# Fitting a two-helix minibinder to an HD domain protein

The starting design is a 72-residue minibinder whose two helices lie against an HD domain-containing protein from Eubacteriales.

Target sequence: VDLSKTLLMCLIHDLGELFMGDIPANTSPNEEEKHAAEERDVKKVLSLLPEDQQKELFRLWQEYNENTTPEAKLVKALDKAETILQHNQGKNPPDFDYEFNLEYGKKYFQEDEKLLRLREKIDEDTENRMKE

Starting design: NKRKKLKKKLKKLKLLKIRAQFRIELLIEVILEQKDSSPKDKKEVAKTKKRIDDIFEQLRKKIEKQLKKEEN

Structure prediction before any mutation:
Amino acid sequence: VDLSKTLLMCLIHDLGELFMGDIPANTSPNEEEKHAAEERDVKKVLSLLPEDQQKELFRLWQEYNENTTPEAKLVKALDKAETILQHNQGKNPPDFDYEFNLEYGKKYFQEDEKLLRLREKIDEDTENRMKE
Amino acid sequence: NKRKKLKKKLKKLKLLKIRAQFRIELLIEVILEQKDSSPKDKKEVAKTKKRIDDIFEQLRKKIEKQLKKEEN
């Protein structure tokens, strides 16, 4: 695993949100429209950076979304882990659906033993929040 | 108005930085297990973290510059 590339990918995957308008994340546009909007938004953010950084980060953004390399798969799993951990560590409504989080993004952890062990610990934490 | 939107983007940028830092610490914990990381790996992590901080600072400076233009 290329450590530098993977760290930079952690930065880039949601950076386009900086210029995303108030379009609700819960809308369900078709996948082509969603992809085009995400690409446009990330390019807008990257245009604020020097050209060599723009090229490097955009290639990493593309690699992340293609999700074919070990580095991209790892960052995808960590994105899902972050979401679940934020819910487990935060203050949530009384009716928050922790049971949904037990299944959320599970497939991204299945092919790597370290990721599987991480996911098992996260799910134990989630189950403990359900008991509260 | 443009001024309000720019201030909102500065707050969003700060949030995005915090989220990225969280994922980075998870990555380090999962892959490097802090006790077992080599000096070479620690140096590469520190160097890349510096690059990431510099990227966020460049973005912040660009947005701050635009905000100053809106203040006259």
């Amino acid at each position: 695993v290329d450590l530098s590339k993977t760290l930079l990918m952690c930065l880039i995957h949601d950076l386009g949100e900086l210029f995303m308008g108030d379009i609700p994340a819960n809308t369900s546009p078709n996948e082509e429209e969603k992809h085009a909007a995400e690409e446009r938004d990330v390019k807008k953010v990257l245009s604020l950076l020097p050209e060599d950084q723009q090229k490097e980060l955009f290639r990493l953004w593309q690699e992340y979304n293609e999700n074919t390399t070990p580095e991209a798969k790892l960052v995808k799993a960590l994105d899902k882990a972050e979401t679940i951990l934020q819910h487990n560590q935060g203050k949530n409504p009384p009716d928050f659906d922790y049971e949904f989080n037990l299944e959320y993004g599970k497939k991204y952890f299945q092919e790597d033993e370290k990721l599987l062990r991480l996911r098992e610990k996260i799910d134990e934490d989630t189950e403990n929040r359900m008991k509260e | 108005n443009k001024r309000k939107k720019l201030k909102k983007k500065l707050k969003k940028l700060k949030l995005l930085k915090i989220r990225a830092q969280f994922r980075i610490e998870l990555l380090i914990e999962v892959i490097l297990e802090q006790k077992d990381s080599s000096p070479k790996d620690k140096k590469e992590v520190a160097k890349t973290k510096k690059r990431i901080d510099d990227i966020f600072e460049q973005l912040r400076k660009k947005i701050e510059k635009q905000l100053k233009k809106e203040e006259n």

Binder helix 1 runs past target L18, an acidic patch around D14 and E82, and on to L74 and L78. Helix 2 covers target leucines including L7, L11 and L49. All structures and binding outcomes here come from computation, with nothing measured.

Mutations always name binder residues. Each variant is made from, and compared with, the reference, the best design so far.

## The middle of helix 1 and its helix 2 neighbours

What's the verdict on K8R+F22H+Q58N?

Result: Neutral, with predicted binding about unchanged. Position 8 stays off the interface. H22 only grazes target E82, and the shorter N58 loses the hydrogen bond to target Q53, so both original contacts look dispensable here.

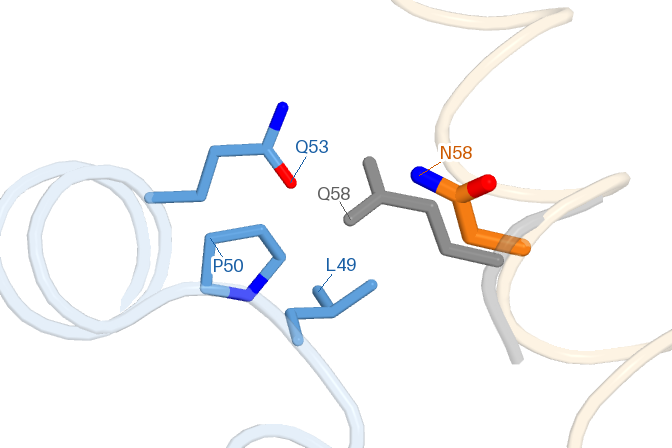
Q58N beside target L49 and Q53, with the old side chain gray, the new one orange and target residues blue. The close-ups each come from a single predicted structure, whose polar contacts are dashed; the discussion ignores those that don't recur across predictions.

Up, down or flat: where does binding go after F22T+R23Q?

Result: Up, in the prediction. T22 keeps target E82 but leaves L85. Q23 gives up arginine's salt bridges to target D14 and E82, hydrogen-bonds to H13 and rests against C10, L78 and D79. A compact polar group may fit this acidic spot better, though neither mutation is isolated. This variant becomes the reference.

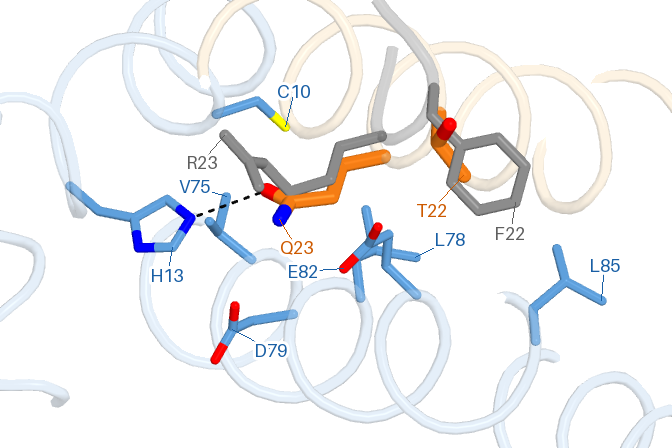
R23Q and F22T near target C10, H13, D79 and E82.

Is L13V+L59M+K62R a tighter or a looser binder than the reference?

Result: Predicted to be far looser. V13 still meets target L18, and R62 gains a hydrogen bond to the backbone of target L48. M59 loses target V45 and L49, and binder Q58 loses its hydrogen bond. These modest shifts don't readily explain the drop.

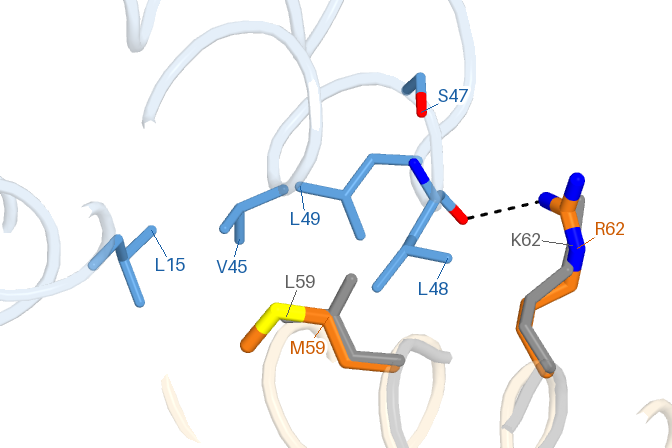
L59M and K62R near target L15, V45, L48 and L49.

What's the verdict on L13I+I24L+E29P?

Result: Unfavourable, with much weaker predicted binding. Positions 13 and 24 keep their partners, while P29 loses the salt bridge to target K121. Proline also lacks the backbone NH that a helix needs, making it the likeliest cause.

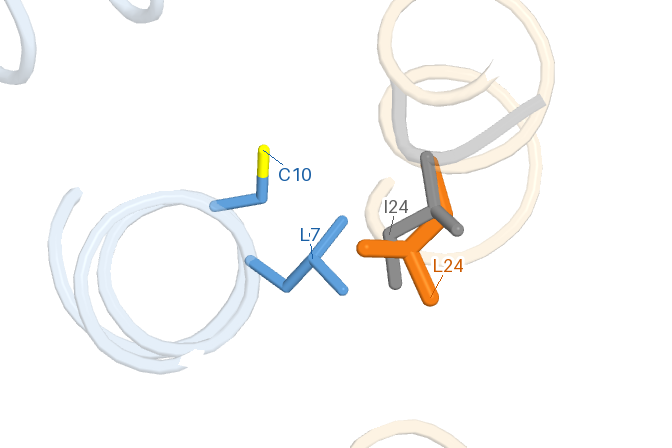
I24L beside target L7 and C10.

Does I24F+L26P+I31L move binding up, down or neither?

Result: Down, as modelled. Bulky F24 leaves target L7 for D14, L78 and E82, and L31 reaches additional target residues. P26, however, abandons target A81, L85 and L118, probably sacrificing both nonpolar packing and helix regularity.

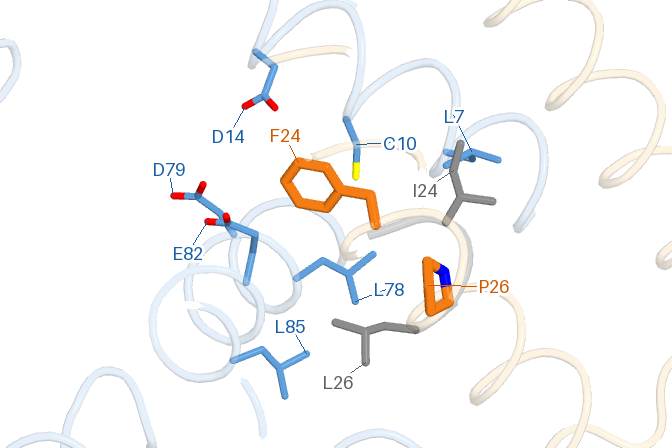
I24F and L26P near target L7, D14, L78 and L85.

Tighter or looser: how does L26K+D41S+F56L compare?

Result: Much looser, by prediction. K26 only brushes target L85, S41 nearly loses target L3, and L56 stays on target L11. A charged side chain plausibly suits the nonpolar patch facing position 26 poorly.

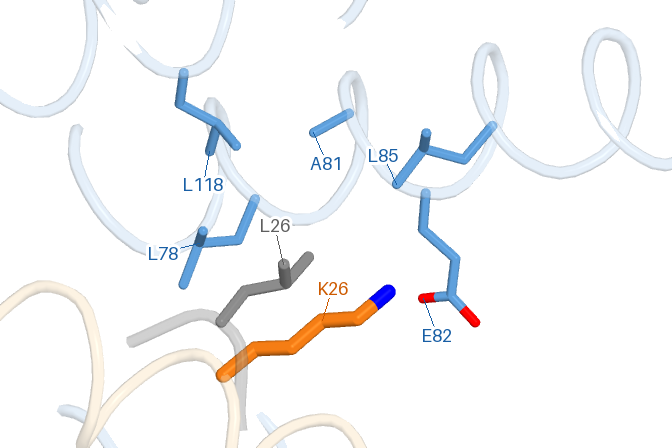
L26K near target A81, L85 and L118.

What's the verdict on Q23R+I52F?

Result: Unfavourable, with a large predicted loss. The restored arginine forms salt bridges to target D14, D79 and E82, while F52 keeps target L11 but loses L7 and L8. The ring may fit badly among these leucines, and extra salt bridges do not rescue the pair.

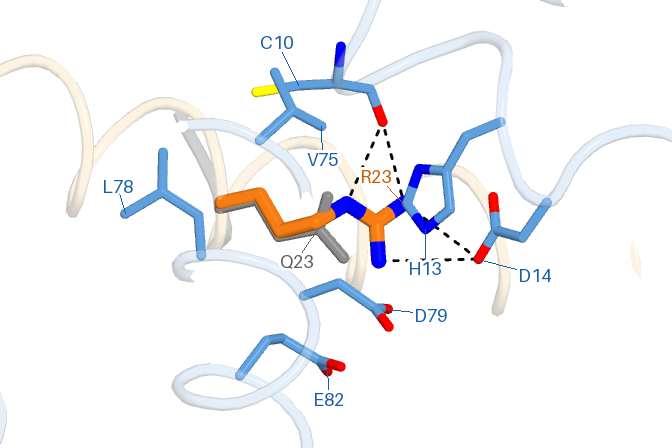
Q23R among target H13, D14, D79 and E82.

Up, down or flat after L27A+L32F+L59V?

Result: Predicted binding goes up. A27 only skims target T6, L7 and L78, and V59 retains just target V45. F32 reaches target L3, which its predecessor was not holding, while binder V30 gains target L74 and binder I31 a backbone hydrogen bond to target K114. Smaller side chains may let the helices settle differently, but the credit is shared. All three mutations join the reference.

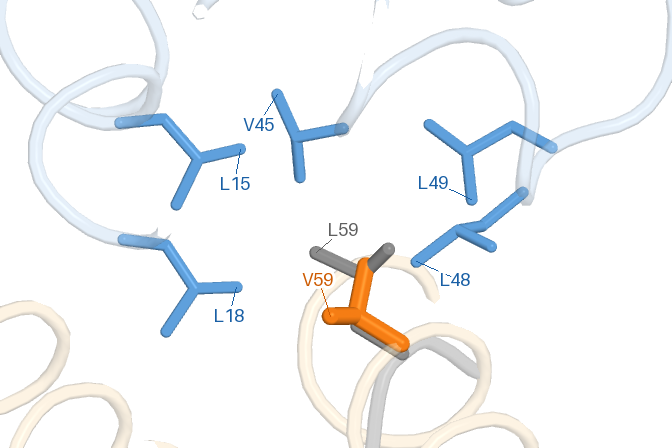
L59V near target L15, V45, L48 and L49.

## The N-terminal stretch of helix 1

Does K9Q+K12R bind more tightly or more loosely than this reference?

Result: Neither; predicted affinity roughly matches. Q9 trades a salt bridge to target D22 for a hydrogen bond and leaves target L18. R12 swaps the salt bridge to target E17 for hydrogen bonds to the L18 and M20 backbone. This edge seems to accept either arrangement.

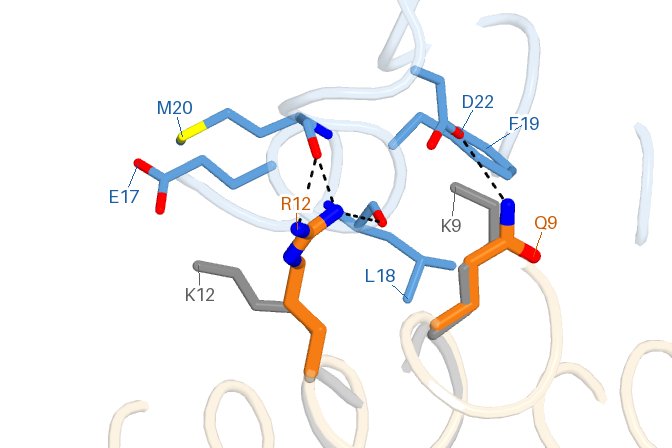
K12R and K9Q beside target E17, L18, M20 and D22.

What's the verdict on K9Q+K12R+A20T?

Result: Neutral in the model. Where alanine barely reached the target, T20 packs against L11 and hydrogen-bonds to D14. Only A20T separates this variant from the previous one, so those contacts bring no evident gain.

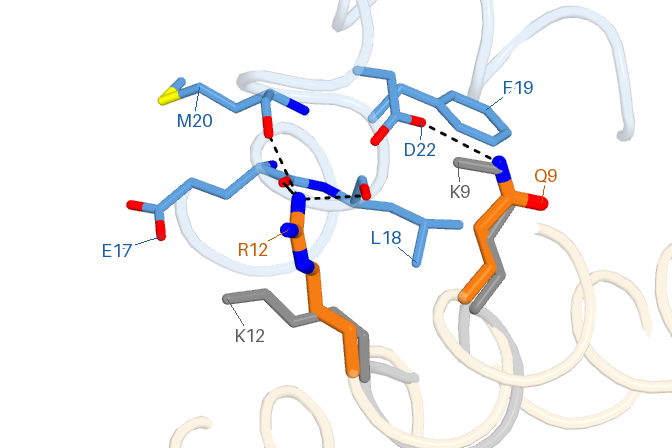
K12R and K9Q near target E17, L18, F19 and D22.

Is binding up, down or flat with N1S+A20T?

Result: Flat, as computed. Position 1 stays clear of the target. T20 again bonds to target D14, but binder L16 loses target L15 and binder K12 loses its salt bridge, which may offset the gain.

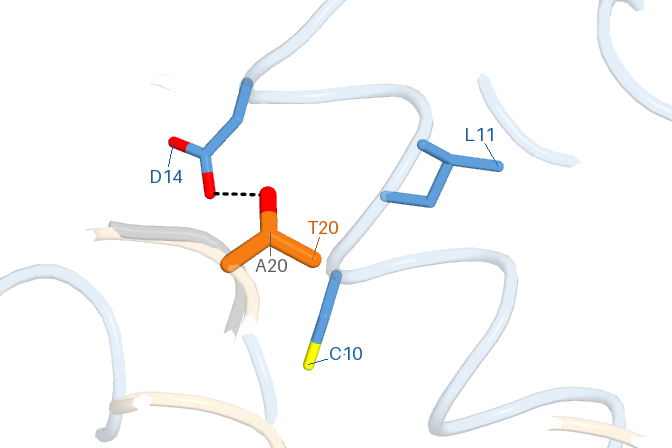
A20T beside target C10, L11 and D14.

Is A20T+I24V+E57A tighter or looser?

Result: Neither, with similar predicted affinity. T20 repeats its bond to target D14, and the shorter V24 keeps target L7 while releasing C10. Position 57 has no steady partner before or after.

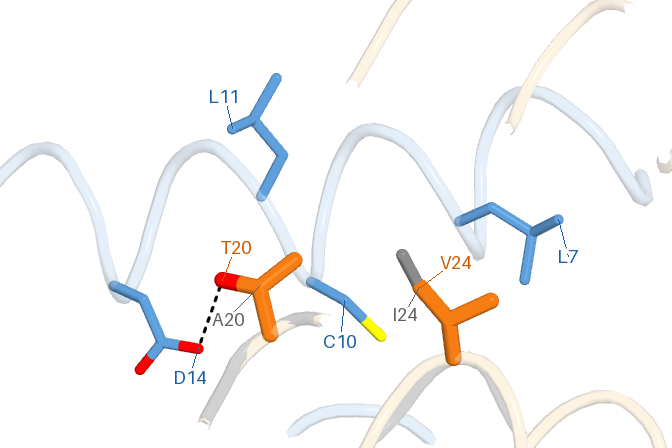
A20T and I24V near target L7, C10, L11 and D14.

What's the verdict on K12R+I24V+Q66K?

Result: Neutral; expected binding holds level. R12 again trades its salt bridge for hydrogen bonds to the target backbone. V24 keeps both target L7 and C10, and K66 only grazes target L48.

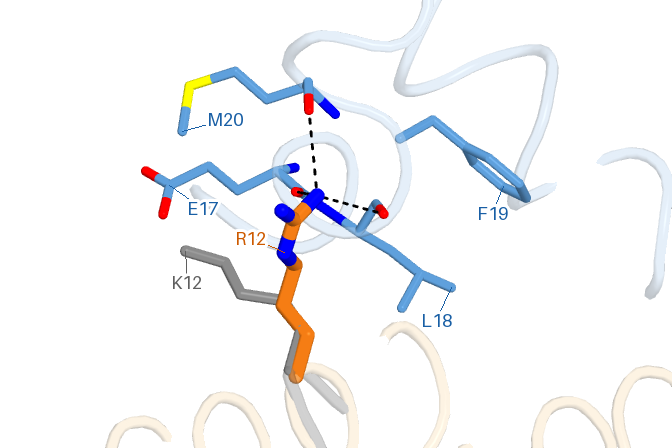
K12R beside target E17, L18 and M20.

Up, down or flat with just K12R+I24V?

Result: Flat again in the prediction. Positions 12 and 24 make the same contacts as in the previous variant, suggesting that Q66K contributes little.

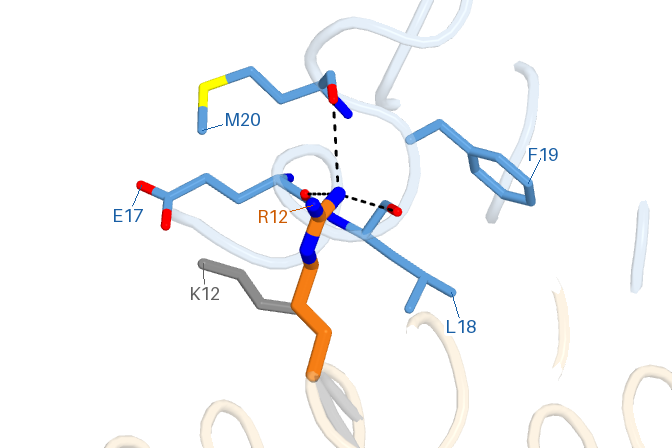
K12R near target E17, L18, F19 and M20.

## The faces and ends of both helices

Does L26T+F32P make a tighter or a looser binder?

Result: Looser, according to the model. The small, polar T26 keeps target L78 and L118 but misses L85. P32 loses target L3, and binder V30 slips off target L74, K114 and L115. The end of helix 1 appears to lose its seating.

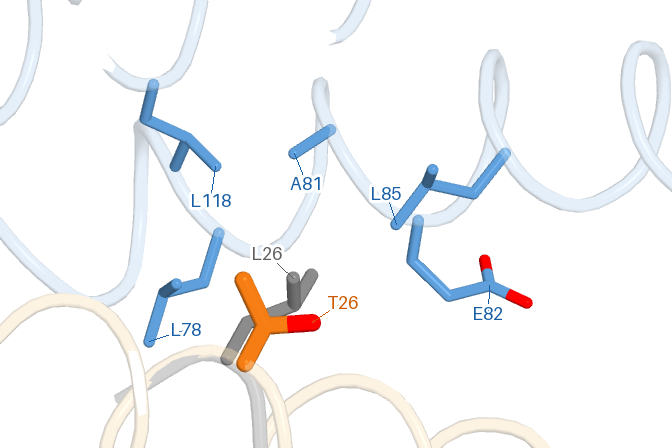
L26T near target L78, L85 and L118.

What's the verdict on K9Q+A20T?

Result: Neutral, with little predicted change. Q9 keeps only target F19, losing L18 and D22, while T20 bonds to target D14. Lysine at position 9 again looks replaceable.

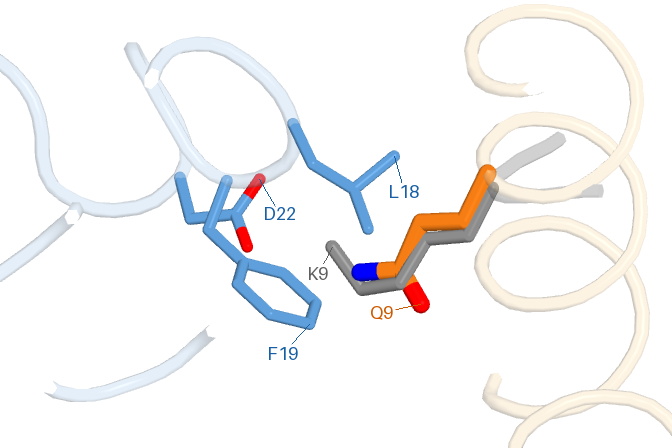
K9Q beside target L18, F19 and D22.

Where does K12R+L16V+D41Y take binding: up, down or nowhere?

Result: Down, by prediction. V16 keeps target L15 but exchanges L18 for D14, and Y41 sits on target L3 as aspartate did. Since R12 is tolerated elsewhere, suspicion falls on valine's shorter reach or tyrosine's bulk.

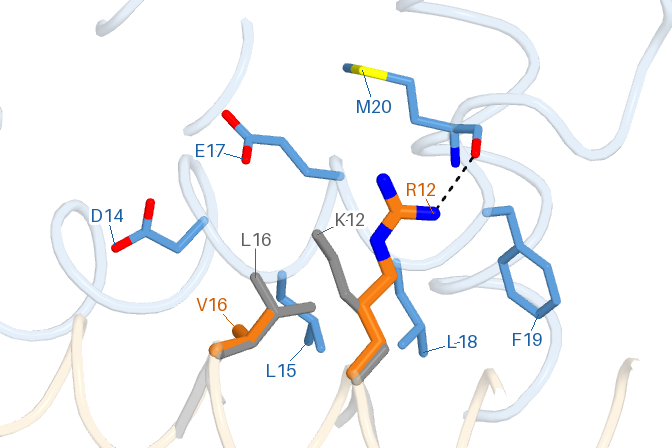
K12R and L16V near target D14, L15, E17 and L18.

Is R19V+E44S+R51P tighter or looser than the reference?

Result: Far looser, as modelled. V19 loses the salt bridges to target D14 and E17, S44 loses target S4, and P51 loses the salt bridge to target E56. Missing charge pairs and a proline inside helix 2 could both contribute.

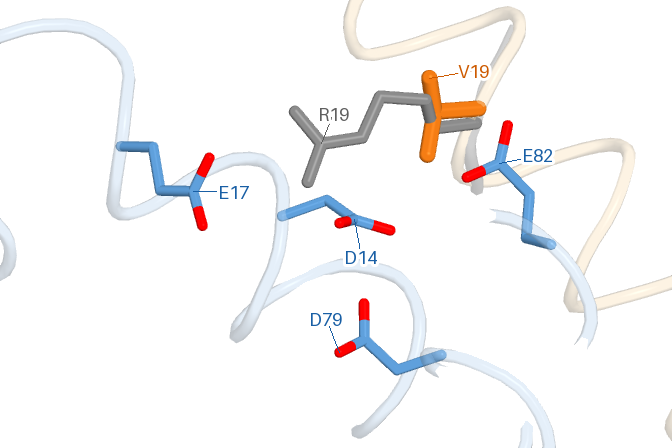
R19V near target D14, E17 and E82.

What's the verdict on A27K+I31Q+F32V?

Result: Unfavourable, with weaker predicted binding. K27 lies against target L7 and L74, Q31 gives up target V1, L74 and K114, and V32 no longer reaches target L3. Polar groups and lost bulk probably suit this leucine-rich corner poorly.

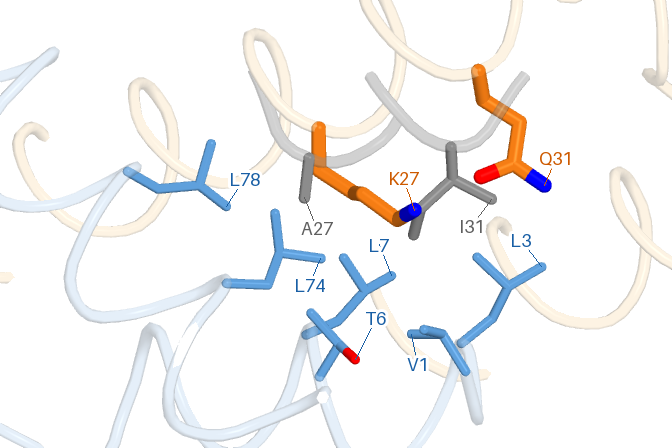
A27K and I31Q near target V1, L3, L7 and L74.

## The whole interface

The best design carries F22T+R23Q+L27A+L32F+L59V. It is predicted to bind far better than the start, with a confidently modelled interface.

Final design: NKRKKLKKKLKKLKLLKIRAQTQIELAIEVIFEQKDSSPKDKKEVAKTKKRIDDIFEQVRKKIEKQLKKEEN

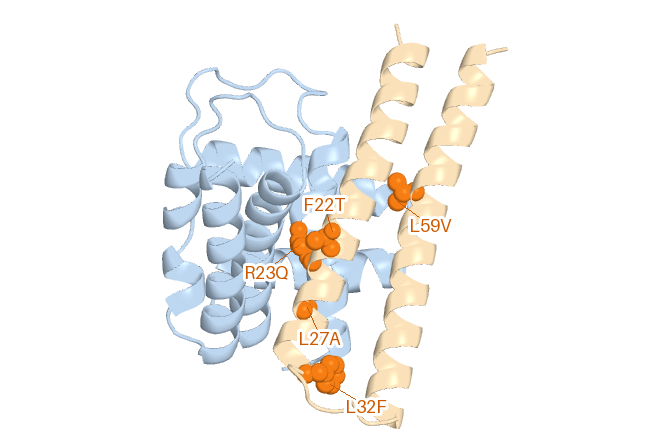
The final complex, with the target pale blue, the binder pale orange and side chains that differ from the start as orange spheres.

What does this target want? The predictions favour nonpolar side chains over its leucine-rich surface. Binder L16 covers target L15 and L18, binder L26 and V30 meet the patch around target L118, and binder I31 and F32 cover target L3. On helix 2, I52, I55 and F56 gather around target L11. Bulk is not needed everywhere, since the best design has alanine at 27 and valine at 59.

At the acidic patch, the favoured combination is neutral, polar T22 and Q23 beside a retained R19, while binder E29 and R51 pair with target K121 and E56. Glutamine at 9, arginine at 12, threonine at 20 and valine at 24 are tolerated without predicted benefit.

The predictions argue against helical prolines, polar replacements at 26 or 31, lysine at 27, and the pairing of R23 with F52. Because mutations arrive in groups, these single-position preferences remain inferences.